A nanobody against a DUF6596 domain-containing protein

The surface this nanobody covered, on a DUF6596 domain-containing protein from Micrococcales, consisted of several helices and two short loops, mixing hydrophobic side chains with polar and charged ones. All structures and outcomes here were computed, and none was measured in an experiment.

Target sequence: MLVAELLGDEPEAWGLAALLTFAQSRAPARASEPWPPIQEQDTALWDSRLIRQAEAFLHRAHRLGAPLGRFQLEAAIQSVHGDRKRTGRLDTGRLLQLYDGLIAVAPTQGAVAARAAVLAADK

Starting nanobody: QVQLVESGGGLVQPGGSLRLSCAASGSMSELVGIGWYRQAPGEQRESVASMSRDGEKRYADSVKGRFTISRDNAKNTVALQMNSLKPEDTAVYYCHARDYREGHLGLYWGQGTQVTVSS

Folding the sequences together gives this model.
Amino acid sequence: MLVAELLGDEPEAWGLAALLTFAQSRAPARASEPWPPIQEQDTALWDSRLIRQAEAFLHRAHRLGAPLGRFQLEAAIQSVHGDRKRTGRLDTGRLLQLYDGLIAVAPTQGAVAARAAVLAADK
Amino acid sequence: QVQLVESGGGLVQPGGSLRLSCAASGSMSELVGIGWYRQAPGEQRESVASMSRDGEKRYADSVKGRFTISRDNAKNTVALQMNSLKPEDTAVYYCHARDYREGHLGLYWGQGTQVTVSS
Repeated sequence: MLVAELLGDEPEAWGLAALLTFAQSRAPARASEPWPPIQEQDTALWDSRLIRQAEAFLHRAHRLGAPLGRFQLEAAIQSVHGDRKRTGRLDTGRLLQLYDGLIAVAPTQGAVAARAAVLAADK
Repeated sequence: QVQLVESGGGLVQPGGSLRLSCAASGSMSELVGIGWYRQAPGEQRESVASMSRDGEKRYADSVKGRFTISRDNAKNTVALQMNSLKPEDTAVYYCHARDYREGHLGLYWGQGTQVTVSS
């Protein structure tokens, strides 16, 4: 929140705020010793209120129509994962679409590895 | 769902002009942004020009004053007029669109059209 408040109408600031809020929404699922990967976490432990708040921040980022950035795309990926709590299912096609975009505009080995993990788990 | 098809790429001499066109199929009314990205070999894909739902245009600094984005809602097309082309503009150019539905970002890319600026 603090970064978004300091930066105002910057799309990447709203993206970062969303990303941090998504991370906070899953804090109870990470209370255990080894943290399970997001796809293995018990969604009953996720905070729905924080998920909705993070999605509102992400909406503000996208309303501005600015170029895509790393934080916006990472937050968008977290938004798709958050749907598992509401619907019980994971939109793998959307995840792959978002990872393809992330790798195109802000490639990292982490993003490549995460995309591969989505493909492997979809089997 | 939105499908994008680019056209207008090719080989041009430095100082020349090209006009890229992108035909969109599907509903454009839910789009929150549309525009053009480019990617040179070994580089990451970068925004060249974009237009928001409200019609606000944005350009990369390297193309300001040389490139103009325009949209024709009746024909479901977006165009990029590229003037005063330089060798550094050589890249695959991608039409790009975004929507935001039910809390989720959707990304749509064309297959790309090659632009080569060479003497």

Numbering runs sequentially along each chain, without an antibody scheme. At the start, the binder's framework lay across the target's loops, around P67, L68 and V105, while CDR3 reached the helices. Each mutant was compared with the working design, initially this nanobody, and its mutations were kept only if the prediction improved.

Given H96E and R98H in CDR3, the binder was predicted to bind about as before. E96 only grazed target L68, which the histidine had rested against. Binder H98 still touched L68 but lacked the arginine's hydrogen bonds to the target backbone at G65 and A66. New contacts from binder S50 and S52 to that loop may have compensated.

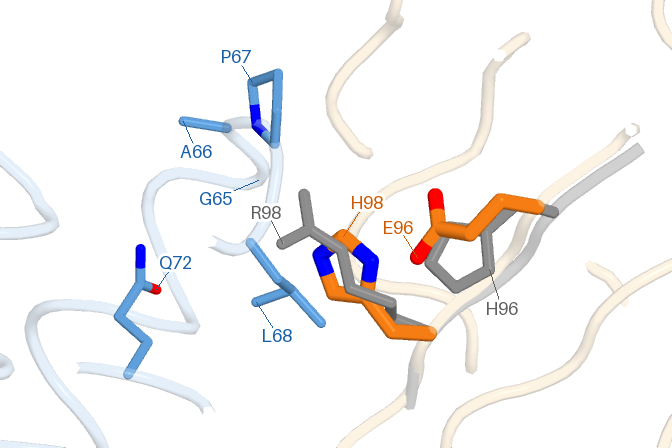
R98H and H96E near target G65, A66 and L68, with old side chains gray, new ones orange and target residues blue. In every panel, a dashed line is a polar contact in that particular model; some don't hold up in repeat predictions, and the text doesn't count them.

When G33T, Y100W and G103R were applied, predicted binding persisted essentially unchanged. T33, in CDR1, scarcely reached the target. W100 gave up the tyrosine's hydrogen bond to the backbone of target E55 but added contact with R63. Binder R103 formed salt bridges with target E55 and D83, yet sat beside target R86, whose like charge may have offset them.

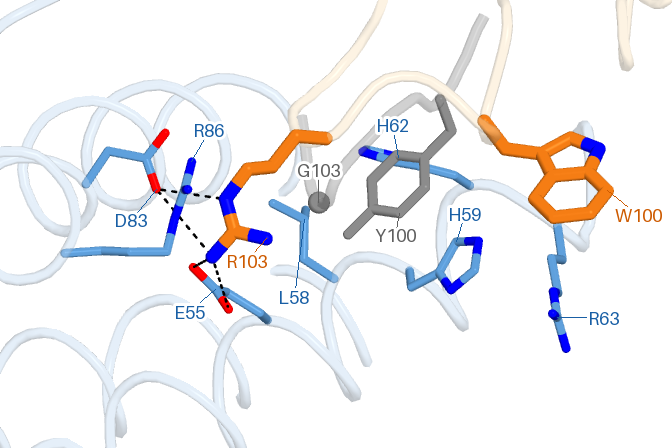
Y100W and G103R with target E55, H59, H62, R63, D83 and R86.

With R58N, D99N and G106D, the predicted affinity stayed about where it was. In CDR2, the shorter N58 lost the arginine's hydrogen bond to the backbone of target L64. Binder N99 made no lasting contact, while D106 gained a salt bridge to target R94. Loss and gain may have cancelled, or neither mattered much.

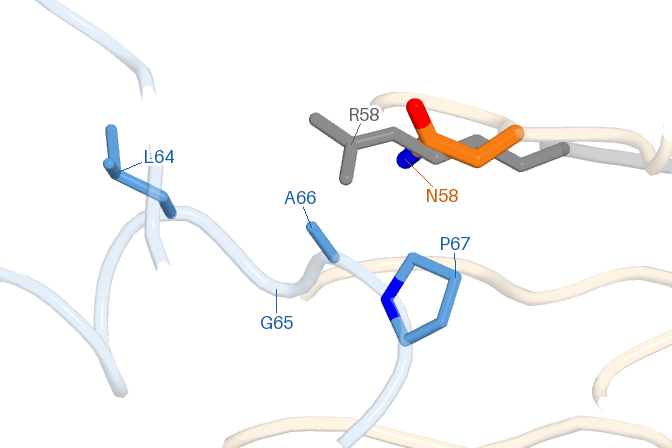
R58N beside target L64, G65, A66 and P67.

The pair R98Q and Y100W was predicted to enhance affinity, and this mutant became the working design. Binder Q98 left the target's loop backbone to hydrogen-bond with H62. The broad W100 ring lay against target L58 as well as H59 and H62, and binder V32 also met H62. Y100W had brought no gain with its earlier partners, so the benefit plausibly involved glutamine and tryptophan fitting together around H62.

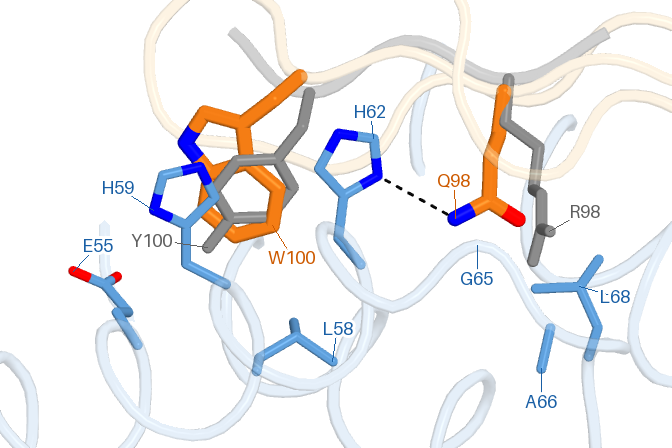
Y100W and R98Q with target L58, H59, H62, G65 and A66.

Predicted affinity following W100H and L107F turned out much lower. The smaller H100 touched only target H62, leaving L58 and H59, and binder Q98 lost its bond to H62. F107 kept the leucine's contacts with target L68, L73, Q97 and L98. That pointed toward the shrunken ring at 100, although the bulkier phenylalanine could also have strained the fit.

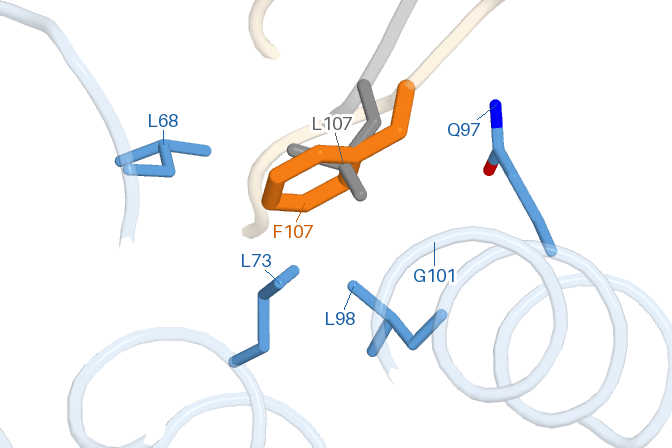
L107F among target L68, L73, Q97 and L98.

Given H96L and D99Y, the binder was expected to bind far worse. L96 largely withdrew from target L68, and Y99, like the aspartate before it, only skimmed the target. Binder Q98 again lost its bond to target H62. Since H96E had weakened the same L68 contact in a mutant that held steady, a disturbed CDR3 shape seemed a likelier explanation than that loss alone.

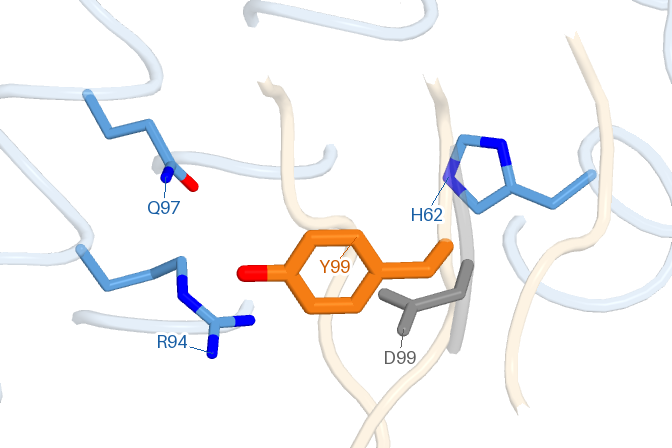
D99Y near target H62, R94 and Q97.

When H104Q and L107I were applied, predicted binding strengthened, and both entered the working design. Binder Q104 gave up the histidine's bond to target D83 but hydrogen-bonded to both the side chain and backbone of S79, as a flexible amide can. I107 kept the backbone bond to target Q97 and contact with L98, while touching fewer leucines overall. Neither mutation could be credited separately.

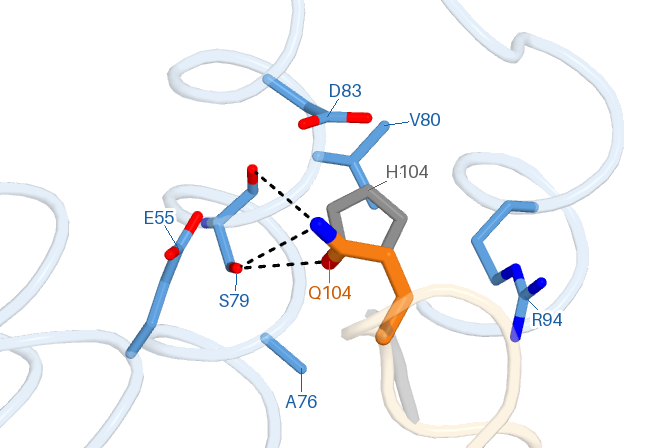
H104Q with target S79, V80, D83 and R94.

With Q98R, D99T and I107L, the modelled affinity held roughly level. This time binder R98 bonded to both target H62 and the backbone of A66. L107 regained target L68, and T99 stayed peripheral. Arginine at 98 and leucine at 107 thus looked like workable alternatives in this setting.

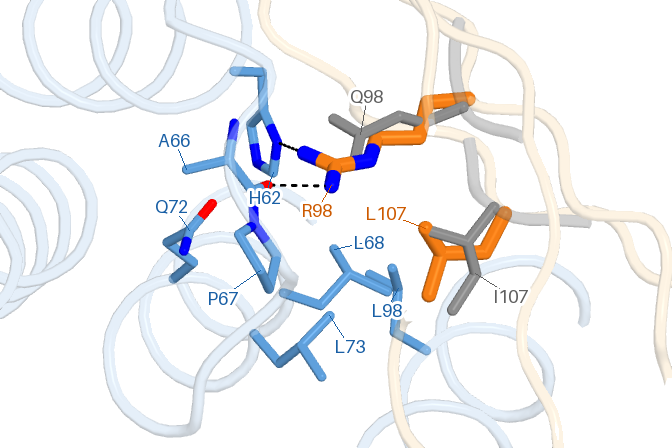
I107L and Q98R with target H62, A66, L68 and L98.

The pair Q98R and G103R was predicted to reduce affinity sharply. Here binder R98 bonded to the backbone of target G65 and A66 and abandoned H62, as did binder V32. R103 again bridged target E55 and D83 close to R86. Each mutation had appeared in a neutral mutant, so context evidently mattered, and the loosened hold on H62 was one possible cause.

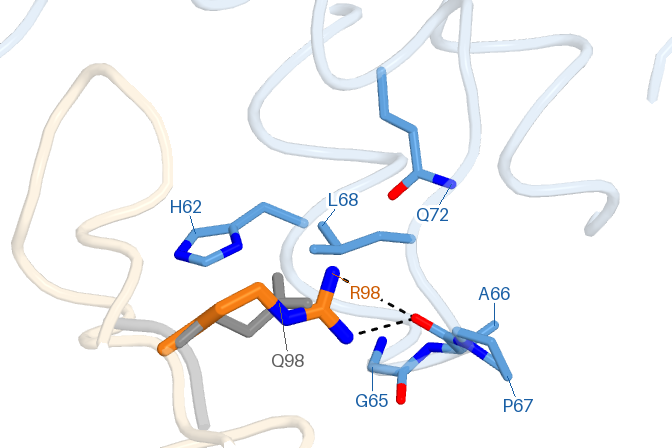
Q98R with target H62, G65, A66 and L68.

Predicted affinity following V32N, R58E and E102D turned out higher, and all three joined the working design. In CDR1, N32 replaced a nonpolar contact with hydrogen bonds to the backbone of target H62 and R63, near a helix end where carbonyls often lack partners. Binder E58 traded a bond to the backbone of target A66 for contact with P67, and D102 just brushed target R86. The asparagine offered the clearest rationale, but was not tested alone.

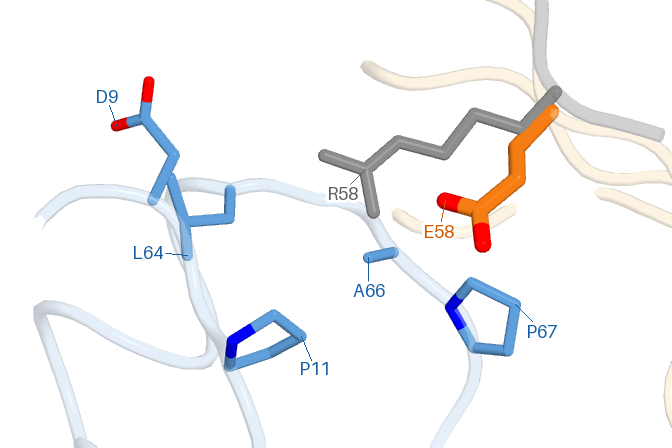
R58E near target L64, A66 and P67.

Given W100L, D102H and I107D, the binder was expected to bind far worse. No reliable bound arrangement emerged, so new contacts could not be read. The mutations removed the large ring from target L58, H59 and H62 and put a charge where isoleucine had met target L68 and L98. Either could have been costly, whereas binder position 102 had had little contact to lose.

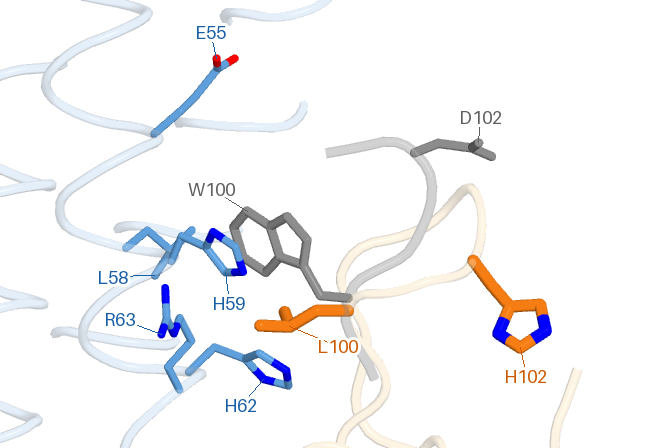
W100L and D102H laid onto the earlier design's pose, near target L58, H59 and H62.

When L105E and I107L were applied, predicted binding weakened greatly, and the binder could not be placed with confidence. Its L105 had nestled against target H62 and A76. Because leucine at 107 had been tolerated before, the likelier cause was the glutamate, whose charge would be expensive to bury there.

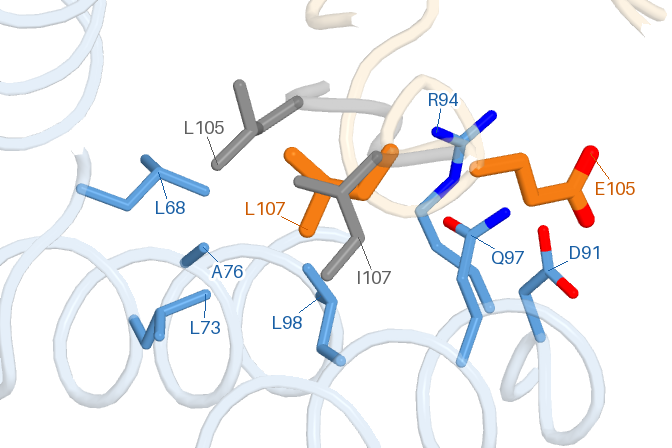
I107L and L105E laid onto the earlier design's pose, near target L68, A76, R94 and L98.

With G103K and L105I, the predicted affinity fell steeply. Binder K103 touched target E55 without forming a salt bridge. I105 kept target A76 and the backbone bond to R94, but exchanged H62 for L58 and L68, while binder N32 lost both bonds to the target backbone. Isoleucine branches closer to the main chain than leucine and may have shifted the fit, though the lysine could share the blame.

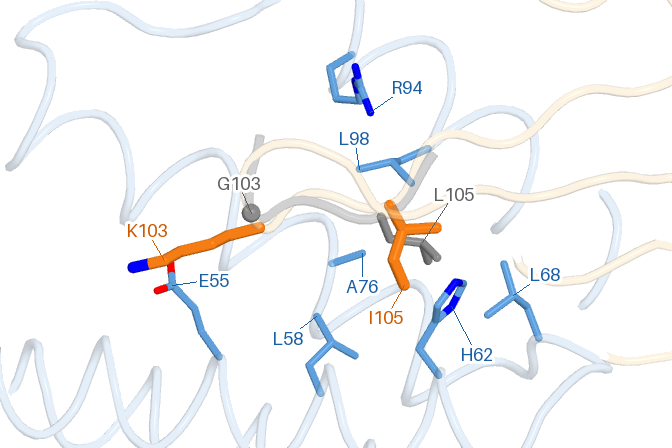
L105I and G103K with target E55, L58, H62, L68 and A76.

The combination D99S, Q104W and L105D was predicted to be strongly affinity-reducing, and yielded no dependable model of the complex. Binder position 99 had hardly engaged the target. Tryptophan probably could not reproduce the glutamine's bonds around target S79, and aspartate again put a charge in the leucine's place beside target A76.

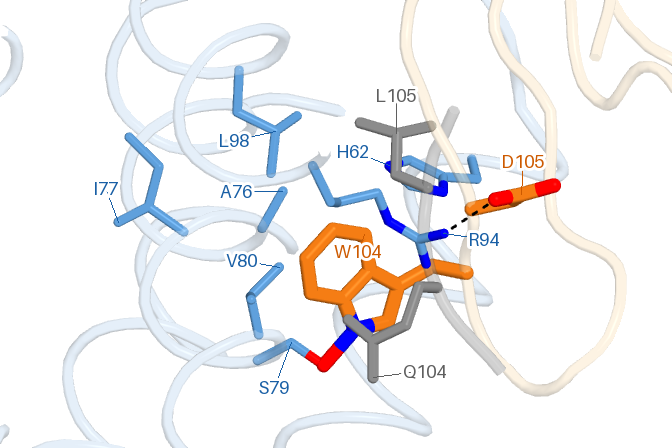
Q104W and L105D near target H62, A76, S79 and V80.

Predicted affinity following N32Y and D99T turned out much lower. Binder Y32 lay against target H59, H62 and R63 but lacked the asparagine's bonds to their helix backbone, and framework Q44 lost its hold on target V105. T99 remained marginal and had been tolerated earlier, which suggested that the bulky ring suited position 32 poorly.

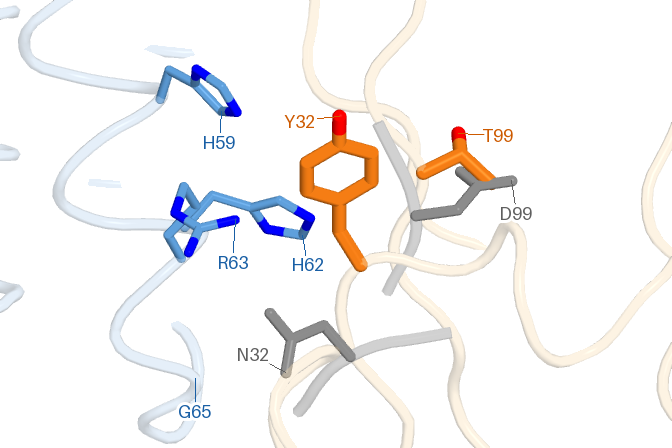
N32Y and D99T near target H59, H62 and R63.

The best design overall carried V32N, R58E, R98Q, Y100W, E102D, H104Q and L107I. It was predicted to bind far better than the starting nanobody, with a confidently modelled interface.

Final nanobody: QVQLVESGGGLVQPGGSLRLSCAASGSMSELNGIGWYRQAPGEQRESVASMSRDGEKEYADSVKGRFTISRDNAKNTVALQMNSLKPEDTAVYYCHAQDWRDGQLGIYWGQGTQVTVSS

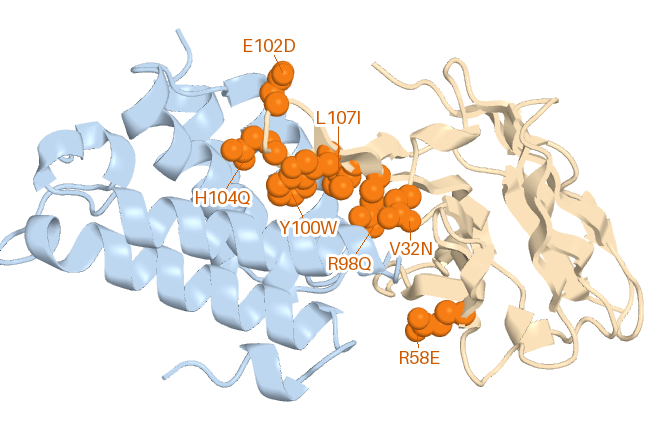
The final complex, with the target pale blue, the binder pale orange and side chains that differ from the start as orange spheres.

For this target, the predictions favored a binder that surrounded H62: asparagine at binder position 32 for the helix backbone, a hydrogen-bonding side chain such as glutamine at 98, a large aromatic at 100 and leucine at 105. They also favored glutamine at 104 for target S79, and isoleucine or leucine at 107 against target L98. Framework residues Y37, Q44 and R45, never mutated, bonded to the target backbone at L68, V105 and A104, respectively.

The predictions disfavored mutants with acidic residues at binder positions 105 or 107, smaller side chains at 100, or bulky rings at 32, 99 or 104, while a positive charge at 103 never accompanied a gain. Because the mutations came in groups, these preferences remained inferences, but a close fit around target H62 generally looked more valuable than added salt bridges.